Student: Which residue stands out at this site?

Tutor: A phenylalanine ending an exposed strand of the target, a DUF6471 domain-containing protein from Aliarcobacter skirrowii. Our 92-residue minibinder pairs with that strand and lays a helix alongside. All structures and binding effects here are computed, not measured.

Student: Here are the sequences.

Target: MIIYDTLPRNIVKSNMKLRGISSKQMVELLKLKGIEMDVKSFNNKMYRGSFSAVFFIKCLKAMNVKSIELDIFDEESFV

Starting binder: SSKKLRMRVDLKYKEGSEDDEAKLKRKLKRAAKKFIKKIKKKAKEEGDEDWFKKAKKKIKKVAKEMFDIFKDAFKALGKGEGLEANFSFSMN

Modelled complex:
């Protein structure tokens, strides 16, 4: 259940940046959803990129993310 | 010119999503297969089979990673928490 890949972390961080949500604001949103943690703990999870699939989904839900879009292959060799 | 390949995941929360791993797998496989067929046609038009082989490998890798993430999320969320994930691919 622990995700060690950087992809989930990058998805959460990119959506926070897109929505203008700081780590402090994210912690507040998670608290409203019944998840208690301080900003230091949240930043540590974002720095390490090791958090559960449940935590990942709860972060997306807290931001009301309805879609994720990923660049999966860059243009370099198409021509 | 070059083209970017993207994957999109559409999420629904608290819906009557079945935590059915088989349904998740079928949806993801169908989306990937359909898109791989589409880009194969495009790569033949451009004469770039090496690009197609690399792109196909990436599509399959990302699809596997997404499947594993959402499969684990369904298992851990428990009864009564609905999550539905729908997948699509695009070229831009």
């Amino acid at each position: 259940m622990i995700i060690y890949d950087t992809l989930p972390r990058n998805i959460v961080k990119s959506n926070m940046k897109l929505r203008g949500i700081s780590s402090k604001q994210m912690v507040e949103l998670l608290k409203l959803k019944g998840i208690e943690m301080d900003v230091k703990s949240f930043n540590n999870k974002m720095y390490r990129g090791s958090f559960s699939a449940v935590f990942f989904i709860k972060c997306l839900k807290a931001m009301n993310v309805k879609s994720i879009e990923l660049d999966i292959f860059d243009e370099e060799s198409f021509v | 010119s070059s083209k970017k390949l993207r994957m999109r995941v559409d999420l629904k929360y608290k819906e009557g999503s079945e935590d059915d791993e088989a349904k998740l797998k079928r949806k993801l496989k169908r989306a990937a297969k359909k898109f791989i067929k589409k880009i194969k046609k495009k790569a033949k038009e451009e004469g770039d089979e090496d690009w197609f082989k690399k792109a196909k490998k990436k599509i399959k890798k990302v699809a596997k990673e997404m499947f594993d993430i959402f499969k684990d999320a369904f298992k851990a969320l428990g009864k009564g928490e609905g999550l539905e994930a729908n997948f699509s691919f695009s070229m831009n």

I'll label target residues as such; the rest are the binder's. Is binding impaired by D10E+E46H+D72N? Asp10 grazes target Lys66 and Ser67, Asp72 grazes target Ala53, and Glu46 has no steady partner.

Tutor: No, it's predicted to be preserved. His46 reaches target Phe78, while the other two stay peripheral. The starting design remains the current lead.

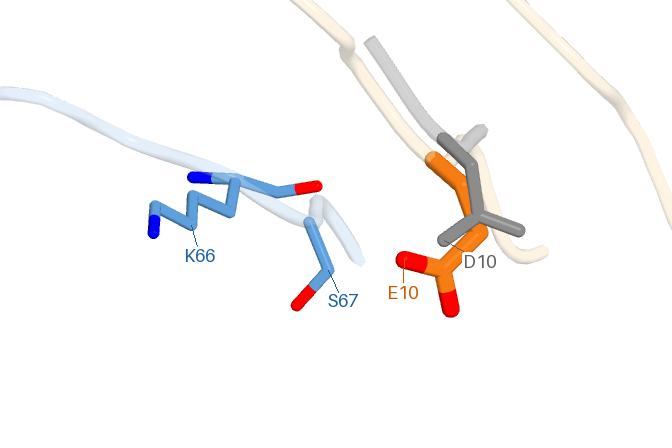
D10E beside target Lys66 and Ser67, with the old side chain gray, the new one orange and target residues blue. Each close-up shows one of several predicted models, with close polar atoms joined by dashes; only those that persist from model to model count as bonds in the text.

Student: How does K3D+K14Q+D48M alter recognition? Lys3 and Asp48 skim the target's tail, and Lys14 has no lasting contact.

Tutor: Predicted recognition is unchanged. Asp3 hydrogen-bonds to target Ser77 and Met48 rests against it, but these loop contacts seem to add little.

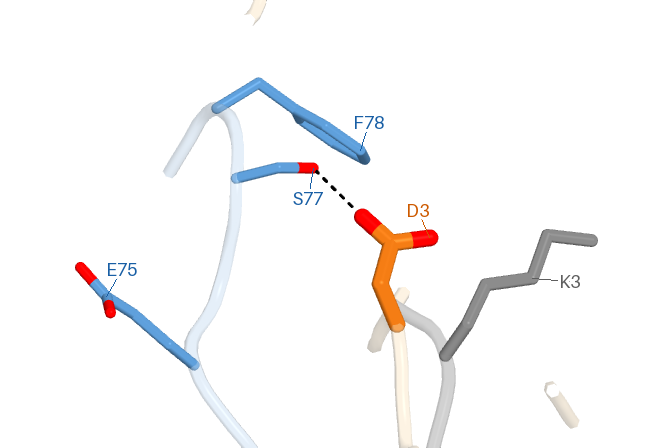
K3D with target Glu75, Ser77 and Phe78.

Student: What happens with L5Q+K54T+I69V+A73M? Leu5 touches target Ile72 and Phe73, Lys54 target Phe73, Ile69 target Phe56, and Ala73 target Ile57.

Tutor: Binding probably deteriorates. Gln5 keeps the backbone pairing but loses side-chain contact with target Ile72, and Val69 hardly reaches target Phe56. Met73 gains that ring, but Phe70 leaves target Ile57. Poorer hydrophobic packing may explain it, though no substitution is isolated.

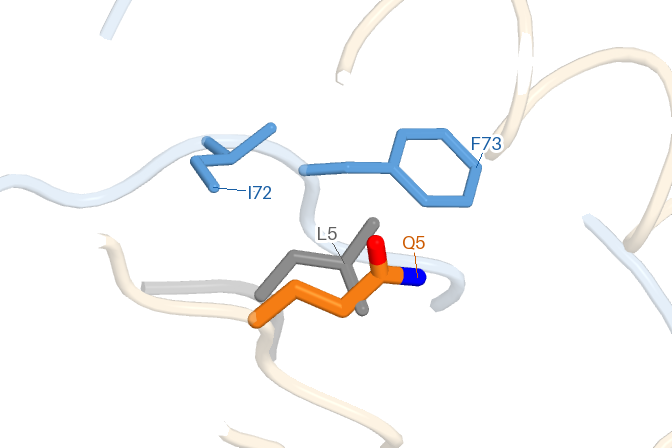
L5Q with target Ile72 and Phe73.

Student: Is binding impaired by D72L, where the aspartate only brushes target Ala53?

Tutor: No, it's expected to hold. Leucine is just as marginal there, so it presumably buries little.

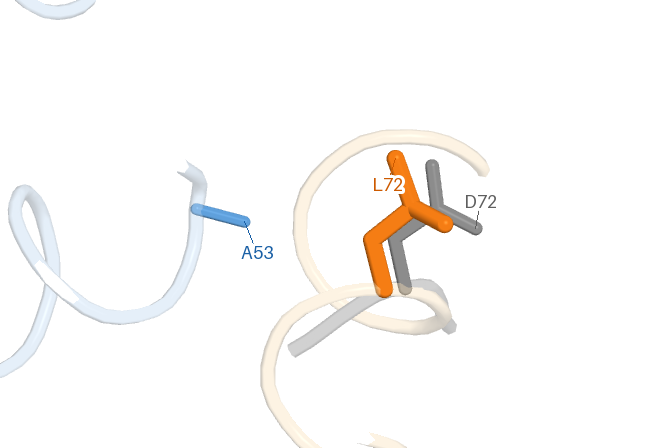
D72L with target Ala53.

Student: Lys54 lies against target Phe73. How does K54R alter recognition?

Tutor: It's essentially unchanged in the prediction. Arginine keeps that contact and adds a salt bridge to target Glu75, perhaps too exposed to water to count for much.

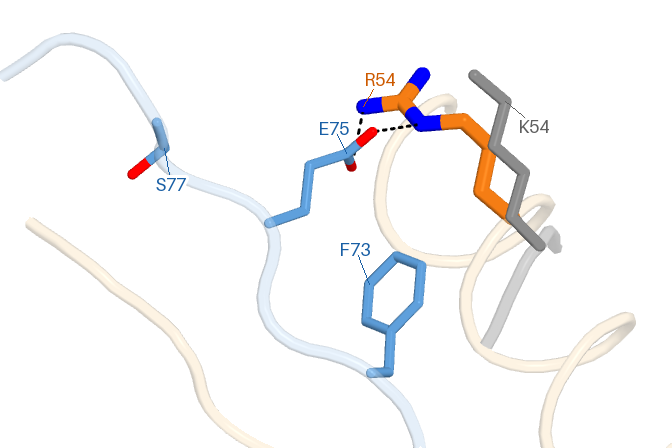
K54R with target Phe73, Glu75 and Ser77.

Student: What happens with R6Q+E46D+D48L? Arg6 lies along target Glu69 to Asp71, salt-bridging the latter; Glu46 and Asp48 make little or no contact.

Tutor: Binding probably stays level. Gln6 hydrogen-bonds to target Asp71, so a neutral polar partner seems sufficient. Asp46 and Leu48 find no steady partner.

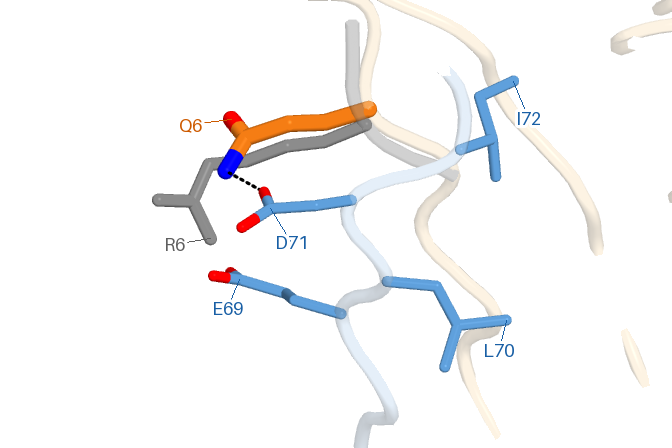
R6Q with target Glu69, Leu70, Asp71 and Ile72.

Student: Is binding impaired by R8Q+L11V+K14Q+W51E? Arg8 skims the target strand, Leu11 touches target Lys66 and Ile68, Lys14 is free, and Trp51 meets target Phe73.

Tutor: Yes, severely, by prediction. Gln8 hydrogen-bonds to target Ser67, but Val11 keeps only its backbone bond. Glu51 lets go of target Phe73, as do Lys54 and Ala55, and Leu5 loses its backbone bond there. Uncovering that ring is a plausible cause, though the shorter Val11 may contribute.

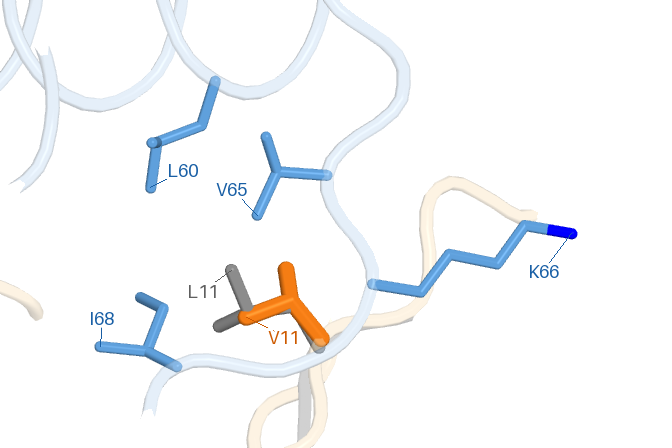
L11V with target Leu60, Val65, Lys66 and Ile68.

Student: How does L5I+R6S+V9I+W51Y alter recognition? We've seen the other positions' partners; Val9 pairs with the backbone of target Ile68.

Tutor: Modelled recognition is unchanged. Ile5 and Tyr51 still cover target Phe73, and Ser6 hydrogen-bonds to target Asp71. Ile9 gains side-chain contact with target Ile68 as Leu11 loses it. Similar chemistry apparently does similar work.

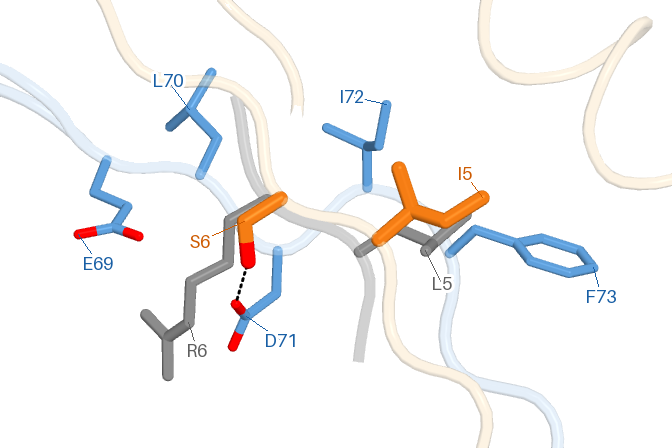
L5I+R6S with the target strand from Glu69 to Phe73.

Student: What happens with V9I+K54R+L83F? Val9 pairs with target Ile68, Lys54 touches target Phe73, and Leu83 target Ile57.

Tutor: Binding probably improves, and this mutant becomes the current lead. Ile9 nestles against target Ile68, Arg54 bridges to target Glu75, and Phe83 keeps target Ile57. The first two appeared in neutral mutants, which hints at Phe83 or the combination, without settling it.

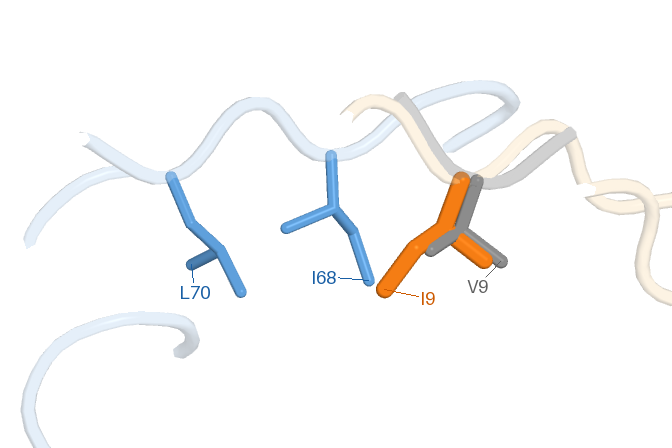
V9I with target Ile68 and Leu70.

Student: Is binding impaired by Y13M+K58N+L77A? Tyr13 touches target Lys61 and hydrogen-bonds to target Val65's backbone, Lys58 lies across target Ile72 and Phe73, and Leu77 meets target Val54.

Tutor: Yes, it's predicted to weaken. Met13 loses the hydrogen bond and Ala77 loses its contact. Asn58 bonds to target Phe73's backbone, while Leu5 stops doing so. The smaller side chains likely leave the interface less covered.

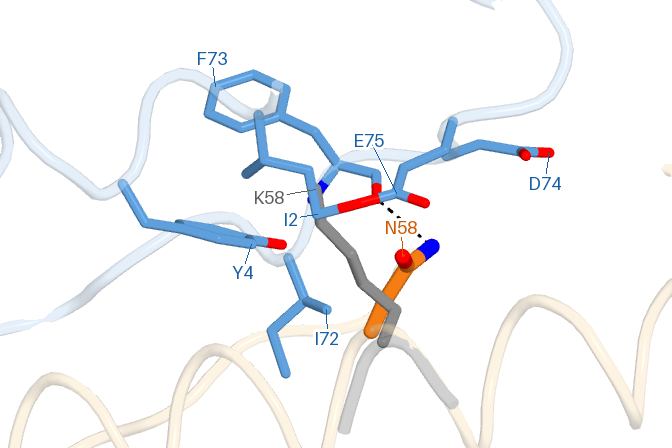
K58N with target residues including Ile72, Phe73 and Glu75.

Student: Met66 touches target Leu70. How does M66W alter recognition?

Tutor: Predicted recognition improves, giving a new current lead. Tryptophan reaches target Leu7, Ile11, Phe56, Ile68 and Leu70. As the only substitution it earns the credit, probably by filling a hydrophobic hollow that methionine only partly occupies.

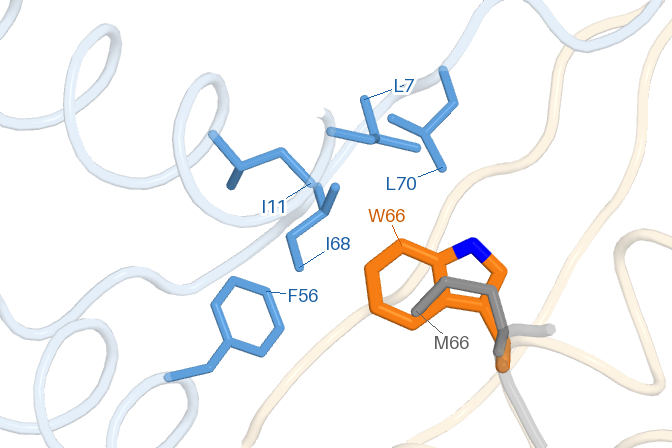
M66W with target Leu7, Ile11, Phe56, Ile68 and Leu70.

Student: What happens with K3R, where lysine skims the target's tail?

Tutor: Binding probably stays level. Arginine carries the same charge and remains just as loosely engaged.

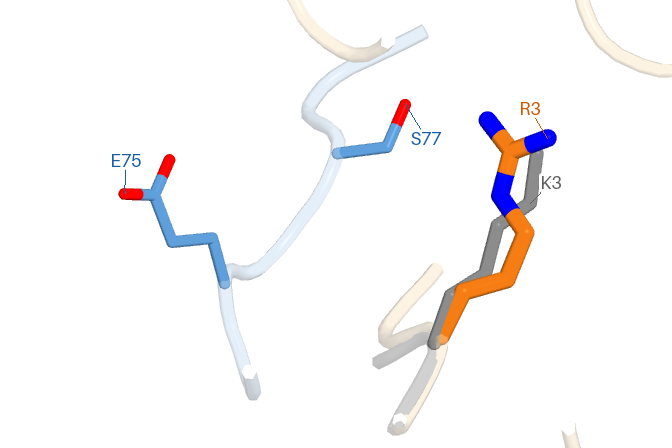
K3R with target Glu75 and Ser77.

Student: Is binding impaired by E49R+A55G+V62A+E81Q? Glu49 is free, Ala55 touches target Phe73, Val62 target Ile72, and Glu81 salt-bridges target Lys58.

Tutor: No, the model has it preserved. Ala62 still reaches target Ile72, although Gly55 makes only slight contact and the salt bridge disappears. New packing by Ile9 and Tyr13 may compensate.

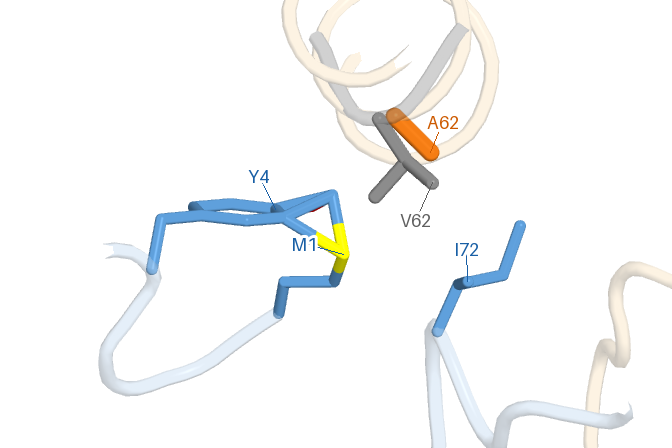
V62A with target Met1, Tyr4 and Ile72.

Student: How does G16A+I39V+E65L+A76G alter recognition? Of these, only Ala76 has a steady contact, with target Val54.

Tutor: Recognition is predicted to improve, and this becomes the current lead. Leu65 meets target Asp5, Gly76 eases away from target Val54, and Leu77 gains target Ile57. Ala16 and Val39 stay off the interface. Removing a negative charge near target Asp5 may help, but the credit can't be assigned.

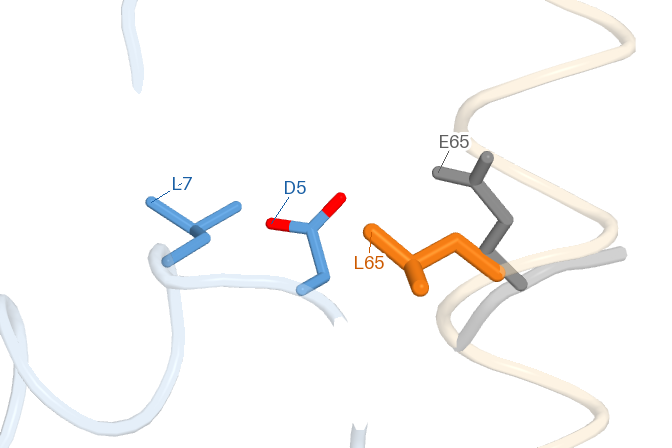
E65L with target Asp5 and Leu7.

Student: What happens with E46Y? The glutamate now grazes target Val79.

Tutor: Binding probably stays level. Tyrosine leans on target Ser77, another tail contact with no evident benefit.

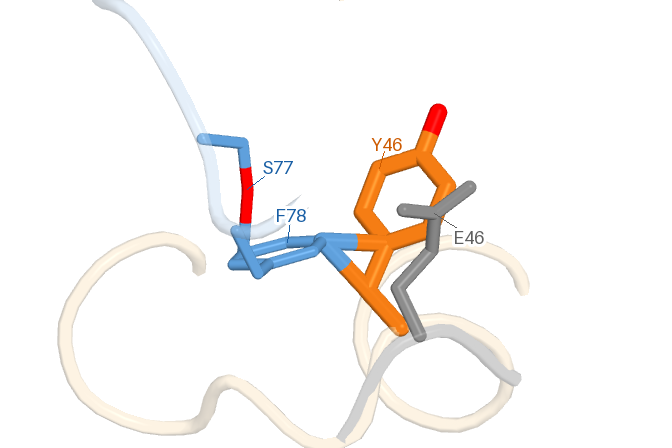
E46Y with target Ser77 and Phe78.

Student: Is binding impaired by K3V+R6Q+I9Q+F89N? Lys3 skims the target's tail, Arg6 bridges to target Asp71, Ile9 pairs with target Ile68, and Phe89 touches target Ile72.

Tutor: Yes, drastically in the prediction, which finds no reliable binding arrangement, so new contacts can't be read. R6Q and other changes at position 3 are tolerated in earlier mutants. Suspicion falls on the polar Gln9 and Asn89, which might disrupt the interface or the binder's own core.

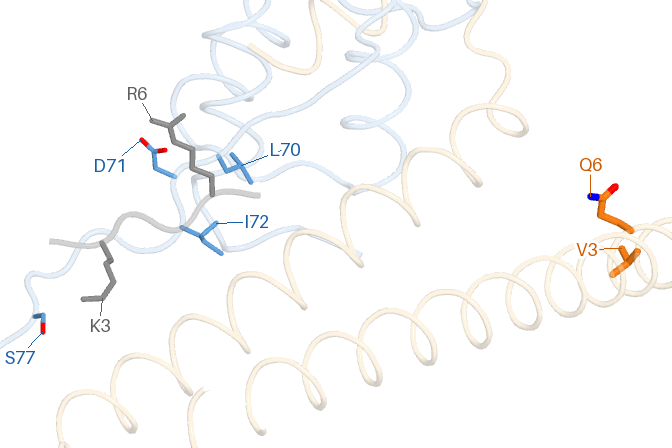
R6Q+K3V overlaid on the current lead's pose, with target Leu70, Asp71, Ile72 and Ser77.

Student: Ala55 touches target Phe73. How does A55M alter recognition?

Tutor: Computed recognition is unchanged. Methionine meets target Ile72 and Asp74 instead, and new salt bridges form nearby, but Leu5 loses some of its hold. Gains and losses seem to cancel.

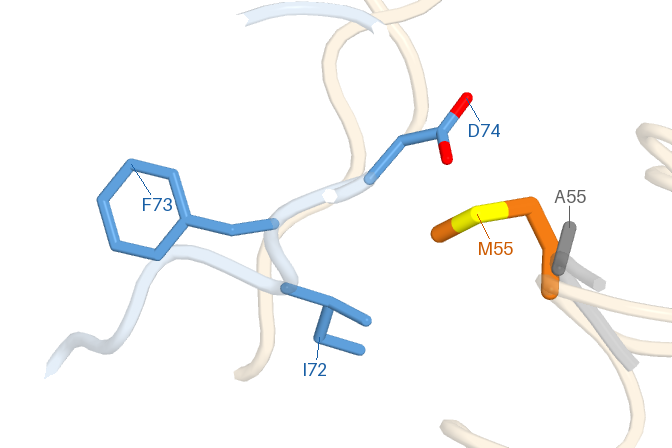
A55M with target Ile72, Phe73 and Asp74.

Student: What happens with I9F+L11F+R54K+A73K? Ile9 and Leu11 pair with target Ile68 and Lys66, Arg54 touches target Phe73 and Glu75, and Ala73 target Ala53.

Tutor: Binding probably deteriorates sharply. Both phenylalanines keep their pairing and add packing, and Lys73 still meets target Ala53. Lys54 loses its salt bridge, as does Arg8 with target Glu69, and Leu65 leaves target Asp5. These contacts don't explain so large a drop; crowding or a partly buried Lys73 might.

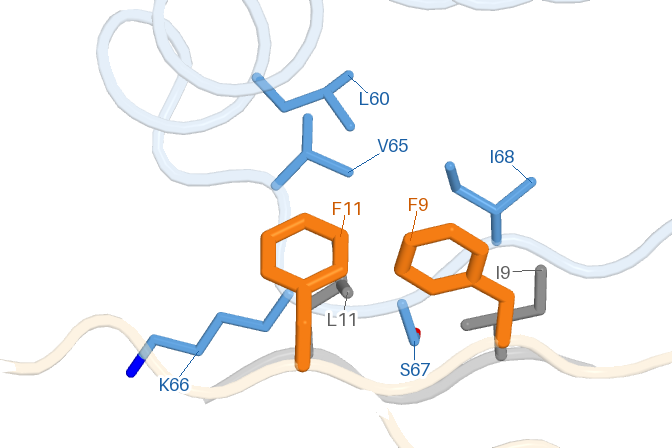
L11F+I9F with target Leu60 and Val65 through Ile68.

Student: Which design comes out best?

Tutor: The one carrying V9I+K54R+L83F, M66W and G16A+I39V+E65L+A76G, predicted to bind far better than the start.

Final binder: SSKKLRMRIDLKYKEASEDDEAKLKRKLKRAAKKFIKKVKKKAKEEGDEDWFKRAKKKIKKVAKLWFDIFKDAFKGLGKGEGFEANFSFSMN

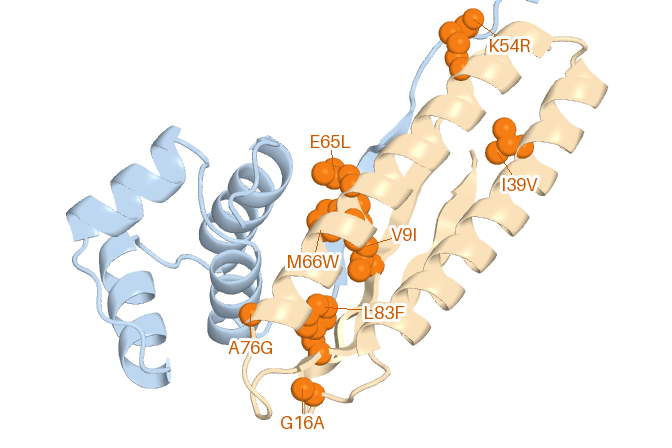
The final complex, with the target pale blue, the binder pale orange and side chains that differ from the start as orange spheres.

Student: So what does this target want?

Tutor: The predictions favor a strand pairing through binder positions 5, 7, 9 and 11 with target Lys66 to Phe73, with medium aliphatic side chains at 5, 9 and 11. The best-supported gain is tryptophan at 66, in the hollow around target Phe56 and Leu70. Around target Ile72 and Phe73, they favor aromatics at 51 and 89 and long side chains at 54 and 58. Hydrophobic residues at 69, 70, 77 and 83 cover the target's helix, Tyr13 bonds to its backbone, and position 6 suits a polar partner for target Asp71.

Extra contacts with the target's tail bring little predicted benefit. Avoid polar replacements at 5, 9, 51 and 89, and be wary of bulk at 9, 11 and 73, though these warnings all come from mutants with several substitutions.